Interviewer: The target is a bacterial integron cassette protein: MNSKKPGASISPVEVVQIFGDGLQIRTHQGEFFLSYDDFPWFLDAPVGALRNVEEPAPGHFHWPELDVDLTDEMLAHPERFPLKSRL

The starting minibinder is: NPLSFEELLARFKETKFAQLLKRHGIDAKTFFRLYIQMRRMGLKPDEIAAHILRMYLSYGEISEEEFEELLESYEEDEEEIMELVIAALAQ

Co-folded model of the target and the binder:
Amino acid sequence: MNSKKPGASISPVEVVQIFGDGLQIRTHQGEFFLSYDDFPWFLDAPVGALRNVEEPAPGHFHWPELDVDLTDEMLAHPERFPLKSRL
Amino acid sequence: NPLSFEELLARFKETKFAQLLKRHGIDAKTFFRLYIQMRRMGLKPDEIAAHILRMYLSYGEISEEEFEELLESYEEDEEEIMELVIAALAQ
């Protein structure tokens, strides 16, 4: 089993596109569409704030201007988490 | 007179759990922030540490043995960590 450390080979998270109903991001795991219905913190956020995303640990994504933190499991399986408890 | 995030983080870093995180290459500030955010989202406290540590395990940042060691250490410090997190949420 290859025990490769994520982040040793840069594959930076990025916002690919912003739509009227959500944002598309690319991570090491693939591309995900984050609808504002499932991820309400992003609704009405400035475009620059949405694009400013970091990966402080593998599979942990942070939007510093929005104070939002998500994991790769939350991106892939938002139904498993109480994400809609805000707003 | 409430403690700032940085003061709470400093206290978290003094726990045996946070020191063990550092030994295994996990940044204590990053862990503490994610924990607080998951509490803010409404995740149950008894599930948060395991969820975060499973993330590190799944990405190969820690081994299965290190996962078990860290989870056990978390449980020993859980009461203190939860007090710090509750204080952070009150900010």

Every structure and effect here comes from computer prediction of the interface, not from measurement.

The first mutant changes binder Glu61 to Phe, in a loop resting against target Pro58. What happens?

Designer: It is expected to be a weaker binder. Phe still meets Pro58, but binder Gln37 and Met41 each lose a hydrogen bond involving backbone, so the ring may shift the fit.

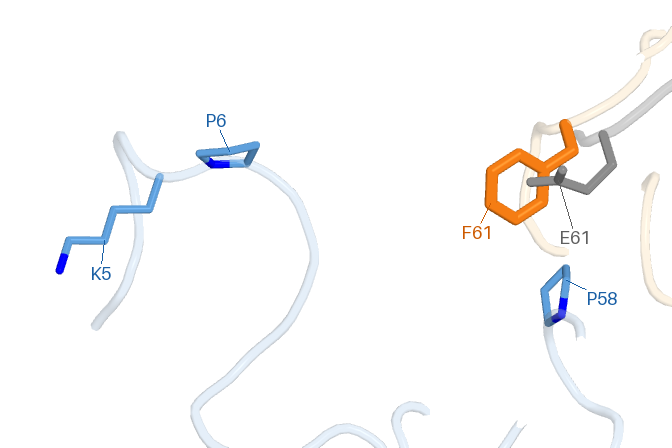
Glu61 to Phe near target Pro58, with the old side chain gray, the new one orange and target residues blue. These views use one predicted model apiece and draw its polar contacts as dashes; only those that persist from model to model count as bonds in the text.

Interviewer: Binder Leu34, in helix 3, lies against target His60 and Thr71. What about Leu34 to Ile?

Designer: It comes out behind in the prediction, with no reliable placement on the target. Branching next to the backbone may fit poorly here.

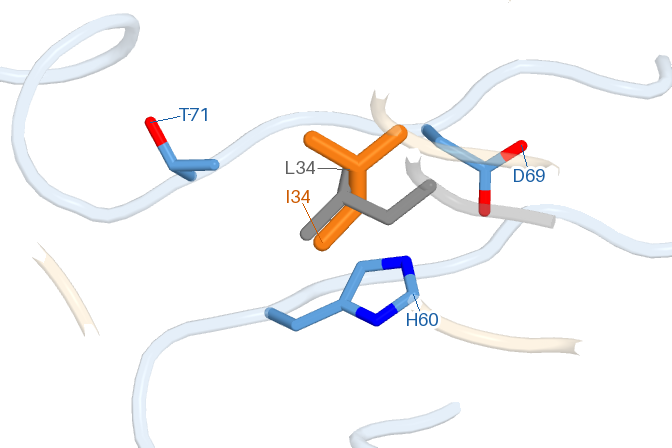
Leu34 to Ile beside target His60, Asp69 and Thr71.

Interviewer: In that helix, Met38 touches target Met74, while Arg40 pairs with target Asp67 and lies against target Arg86. How do Met38 to Lys and Arg40 to Asp fare together?

Designer: They are expected to reduce affinity greatly, and the binding geometry is uncertain. A charge beside greasy Met74 and an acid facing Asp67 could both be costly.

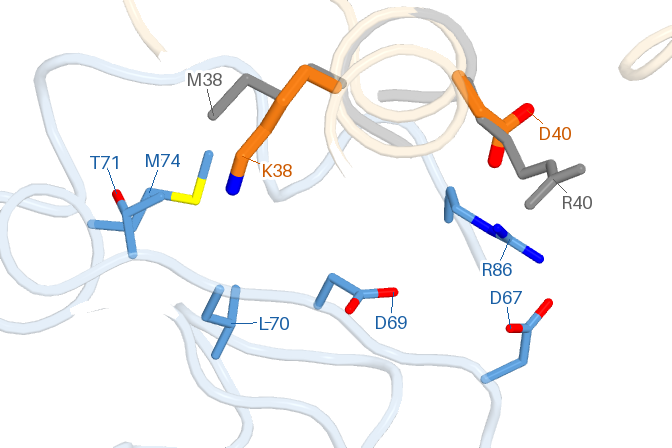
Met38 to Lys and Arg40 to Asp, overlaid on the earlier pose, near target Asp67, Met74 and Arg86.

Interviewer: Next is Leu34 to Thr with Tyr59 to Trp. The leucine meets target His60 and Thr71. The tyrosine, in helix 4, covers target Pro58 and Gly59 and hydrogen-bonds to Gln29 and Asp72.

Designer: This mutant is predicted to be strongly deleterious. No dependable complex emerges, and I cannot separate the effects of a polar threonine and a larger ring.

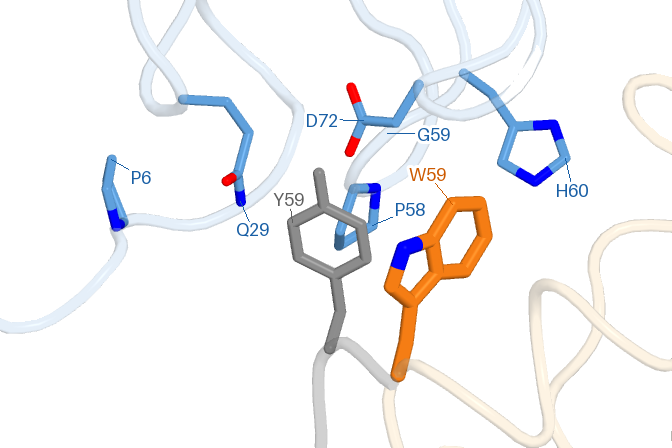
Tyr59 to Trp near target Gln29, Pro58 and Asp72.

Interviewer: Back at the loop touching target Pro58, what does Glu61 to Gln do?

Designer: It is predicted to be neutral. Gln keeps that contact, suggesting the charge matters little. The starting design remains the incumbent.

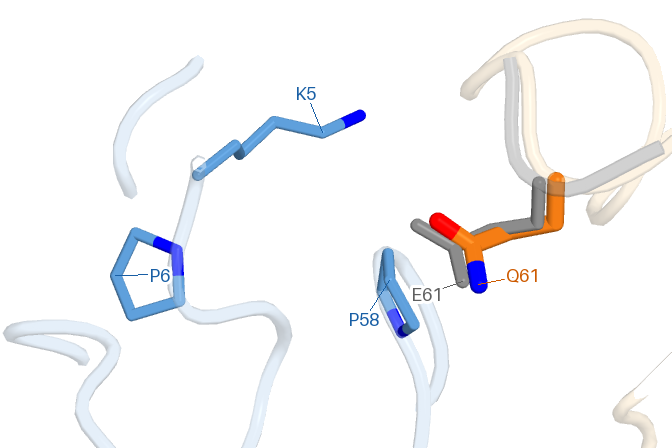
Glu61 to Gln near target Lys5, Pro6 and Pro58.

Interviewer: Consider Thr30 to Met with Met41 to Trp, both in helix 3. Thr30 touches target Pro56. Met41 nestles among target Trp41, Met74 and Leu83, with a backbone hydrogen bond to Ser85.

Designer: The pair is expected to reduce affinity. Met30 adds target His60, the new tryptophan adds target Leu70, and binder His51 gains hydrogen bonds, but the Ser85 bond disappears. The added contacts may not repay the cost of fitting larger side chains.

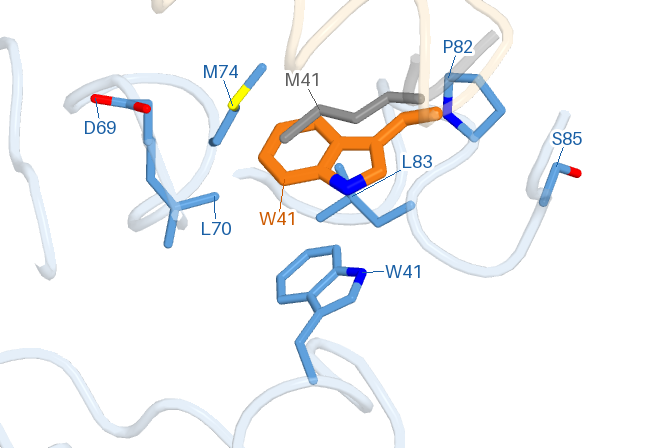
Binder Met41 to Trp among target Trp41, Leu70, Met74 and Leu83.

Interviewer: What about Leu34 to Ala, at target His60 and Thr71, with Met41 to Leu at that same hydrophobic patch?

Designer: In the prediction, it comes out behind. Leu41 keeps the patch without the Ser85 bond, and Ala34 only grazes target His60 and Asp69. Either loss could outweigh new contacts made by binder Leu43 and His51.

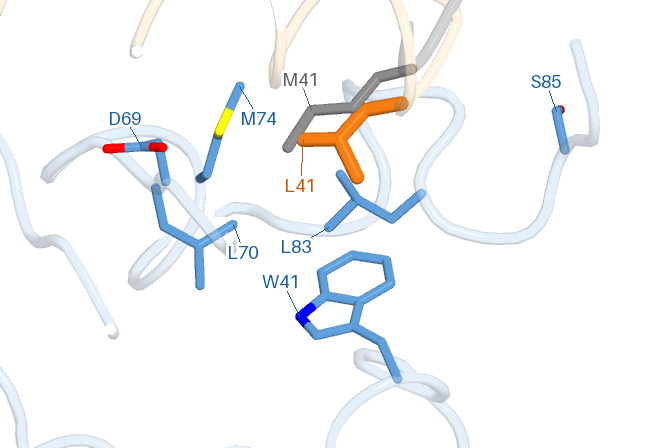
Met41 to Leu among target Trp41, Met74 and Leu83.

Interviewer: Arg33, in helix 3, forms a salt bridge with target Asp67. How does Arg33 to Asn fare?

Designer: A much weaker binder is expected, and its position is unresolved. Short, uncharged Asn probably cannot replace arginine's reach toward this acidic strand.

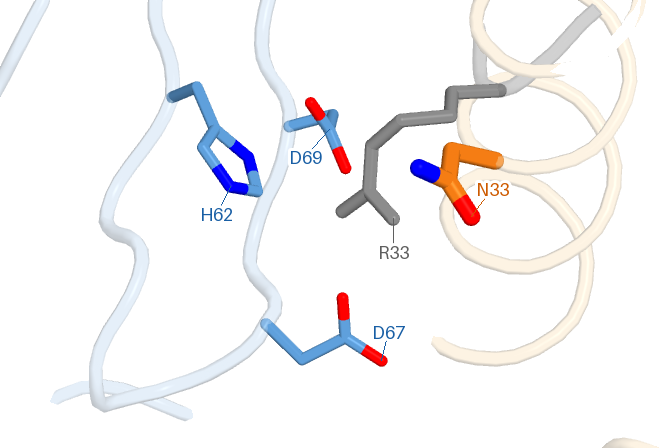
Arg33 to Asn near target His62, Asp67 and Asp69.

Interviewer: Now take Leu34 to Met, again at target His60 and Thr71, with Tyr56 to Leu, where helix 4 touches target Ala57.

Designer: That mutant comes out far behind in the prediction. Without a trustworthy arrangement, contacts cannot explain it or single out either edit.

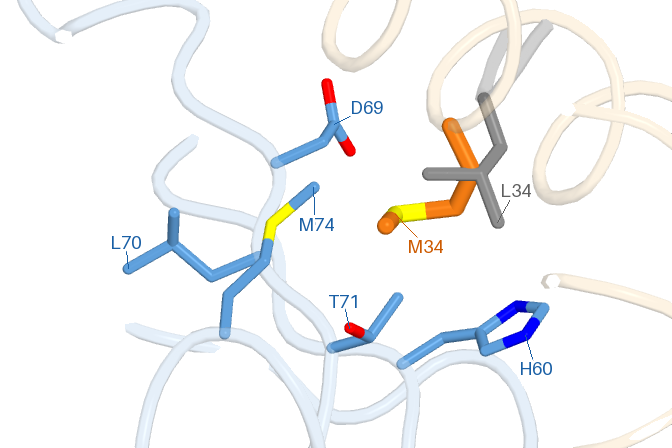
Leu34 to Met near target His60, Asp69 and Thr71.

Interviewer: Gln37, in helix 3, hydrogen-bonds to target Asp67 and Asp69. What happens with Gln37 to Phe?

Designer: It is expected to enhance affinity greatly, and this mutant becomes the incumbent. The ring gives up those bonds to lie along target Asp67, Val68 and Asp69 and reach Trp41. Binder Leu34 and Met41 gain contacts too. Burying nonpolar surface probably pays better than hydrogen bonds that water could also supply.

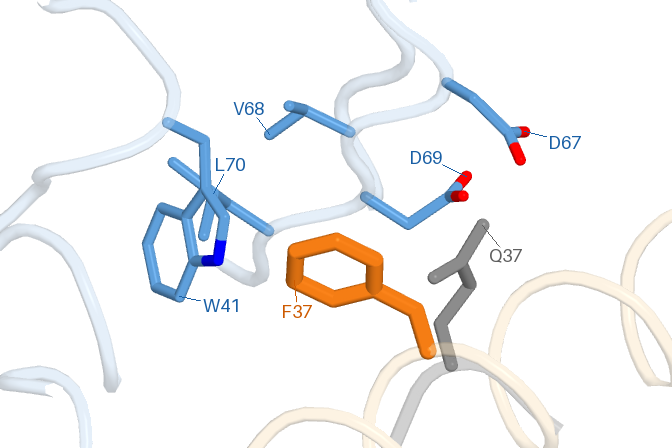
Gln37 to Phe beside target Trp41, Asp67, Val68 and Asp69.

Interviewer: In this incumbent, Arg33 leans on target His62 and Asp69. And Arg33 to Lys?

Designer: The edit is predicted to be deleterious. Lys forms a salt bridge with target Asp67 but loses arginine's packing, so charge alone seems insufficient.

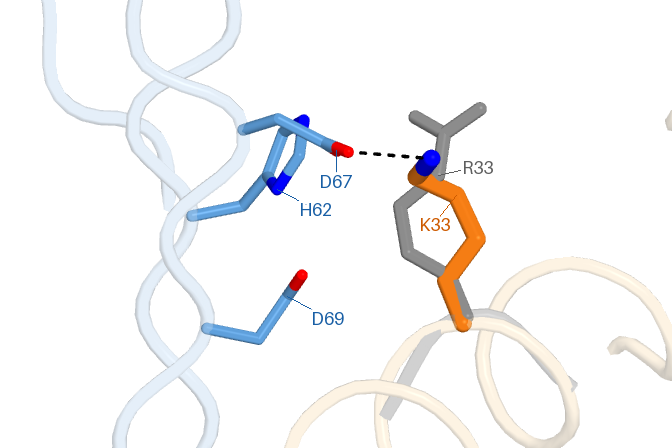
Arg33 to Lys near target His62, Asp67 and Asp69.

Interviewer: What about Tyr59 to Trp alone? The tyrosine now covers target Pro58 and Gly59 and hydrogen-bonds to Asp72.

Designer: It comes out level in the prediction, so Tyr stays. Trp preserves those contacts and adds target Lys5, Gln29 and a bond to the Pro58 backbone. This hints that Thr34 hurt the earlier pair, though the background differs.

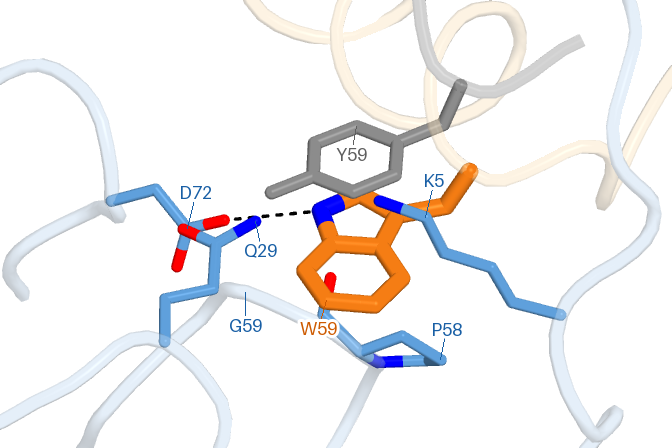
Tyr59 to Trp near target Lys5, Gln29, Pro58 and Asp72.

Interviewer: With the same starting contacts, what does Tyr59 to Asn do?

Designer: It is expected to give a weaker binder. Asn touches target Pro58 and bonds to its backbone, but leaves Gly59 and Asp72. It is probably too small to span the site.

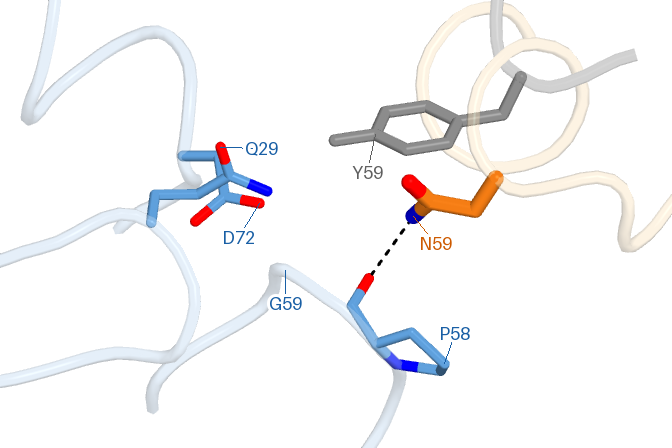
Tyr59 to Asn near target Pro58, Gly59 and Asp72.

Interviewer: Phe37 meets target Trp41 and the strand from Asp67 to Asp69. How about Phe37 to Val?

Designer: A large reduction in affinity is expected. Val retains only Asp69, and binder Met41 loses target Pro82. Hydrophobicity without reach appears inadequate.

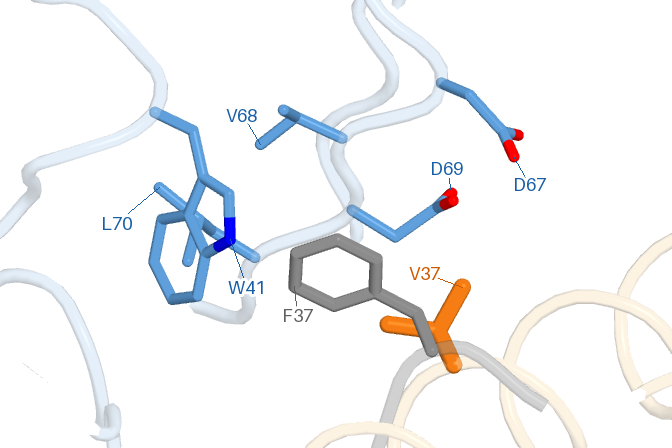
Phe37 to Val near target Trp41, Val68 and Asp69.

Interviewer: Suppose Thr30 to Val, against target Pro56, accompanies Tyr59 to Met, against target Pro58, Gly59 and Asp72.

Designer: Together they come out behind in the prediction. Val keeps Pro56, while Met holds only Pro58. Losing the ring is a plausible cause, although neither edit is isolated.

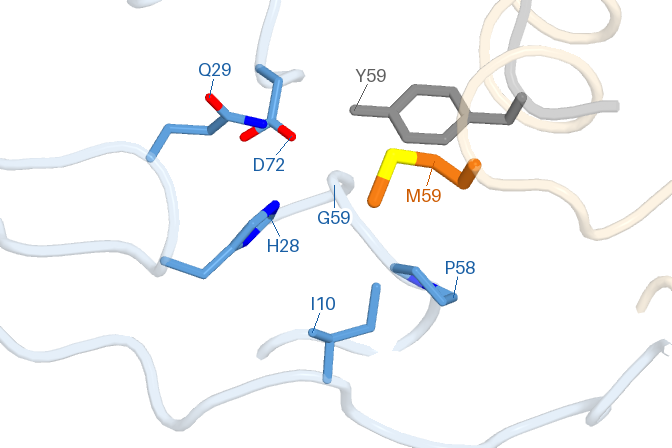
Tyr59 to Met near target Pro58, Gly59 and Asp72.

Interviewer: Ala88, in helix 5, makes no consistent contact with the target. What follows from Ala88 to Arg?

Designer: This mutant is expected to be a stronger binder and becomes the incumbent. Arg forms a salt bridge with target Asp67, its length apparently bringing a complementary charge within range of the acidic strand.

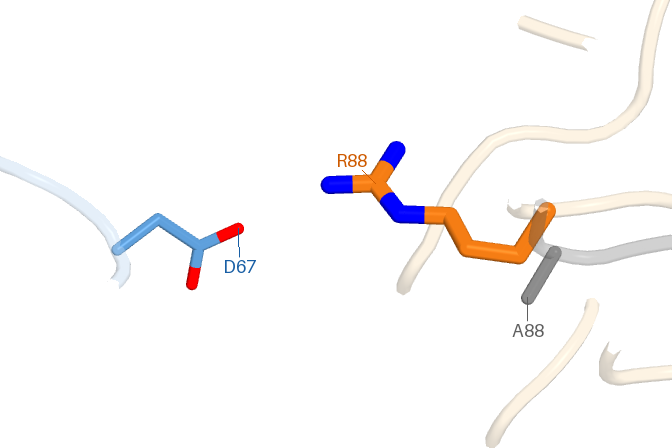
Ala88 to Arg with target Asp67.

Interviewer: Phe37 now rests on target Trp41, Val68 and Asp69. What of Phe37 to Met?

Designer: The change is predicted to be neutral, and Phe stays. Met reaches the same residues, suggesting that an aromatic ring is not essential.

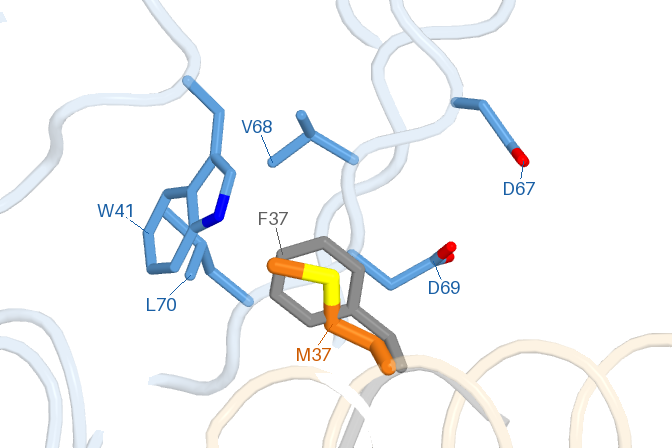
Phe37 to Met near target Trp41, Val68 and Asp69.

Interviewer: And Phe37 to Leu, at that same spot?

Designer: That is predicted to be strongly deleterious. Leu touches target Asp69 and Met74 but misses Trp41 and Val68, while binder Leu34 and Met38 lose packing. Shape seems decisive: Phe and Met reach the target tryptophan, whereas shorter, branched Leu and Val do not.

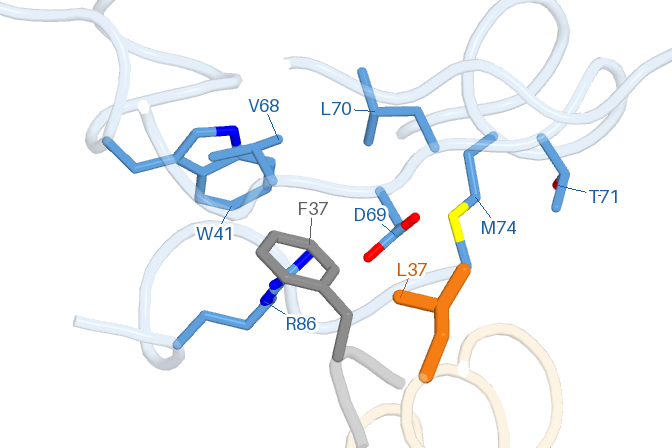
Phe37 to Leu near target Trp41, Val68, Asp69 and Met74.

Interviewer: Thr30 touches target Pro56, and Met55, in helix 4, touches target His60 and Thr71. How does Thr30 to Pro with Met55 to Leu fare?

Designer: It comes out ahead in the prediction, and both edits are kept. Pro30 stays on Pro56, Leu55 meets target Gly59 and Thr71, and binder Tyr56 leaves target Ala57. These contacts do not explain the gain. Less flexible residues might help, but neither edit can take the credit alone.

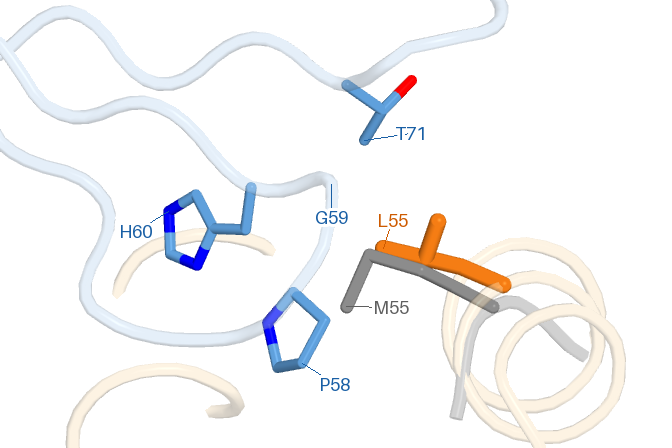
Met55 to Leu near target Gly59, His60 and Thr71.

Interviewer: Which design is best overall?

Designer: The one carrying Thr30 to Pro, Gln37 to Phe, Met55 to Leu and Ala88 to Arg. It is expected to be a much stronger binder than the start, and its interface is modelled with confidence.

Its sequence is: NPLSFEELLARFKETKFAQLLKRHGIDAKPFFRLYIFMRRMGLKPDEIAAHILRLYLSYGEISEEEFEELLESYEEDEEEIMELVIARLAQ

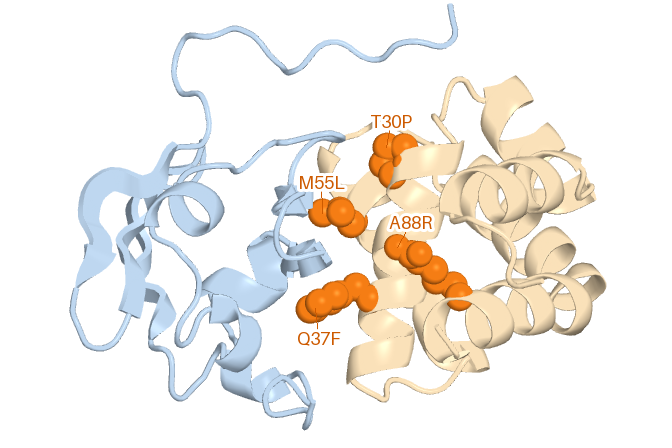
The final complex, with the target pale blue, the binder pale orange and side chains that differ from the start as orange spheres.

Interviewer: What does this target want from a binder?

Designer: The predictions favor a hydrophobic face on helix 3. Binder position 37 does best with Phe or Met, which reach target Trp41 and Val68. Around it, Leu34 covers target His60 and Thr71, Met38 meets target Met74, and Met41 sits among target Trp41, Met74 and Leu83.

They also favor arginines at binder positions 33 and 88, and possibly 40, near the acidic strand, and a broad, hydrogen-bonding ring, Tyr or Trp, at 59 to span target Pro58 and Asp72. Binder Pro30 and Leu55 are supported only as a pair.

On the binder, they disfavor Gln, Val or Leu at 37, Asn or Lys at 33, Ile at 34, Asn at 59 and Phe at 61. Combining Lys38 with Asp40 is also predicted to be very costly.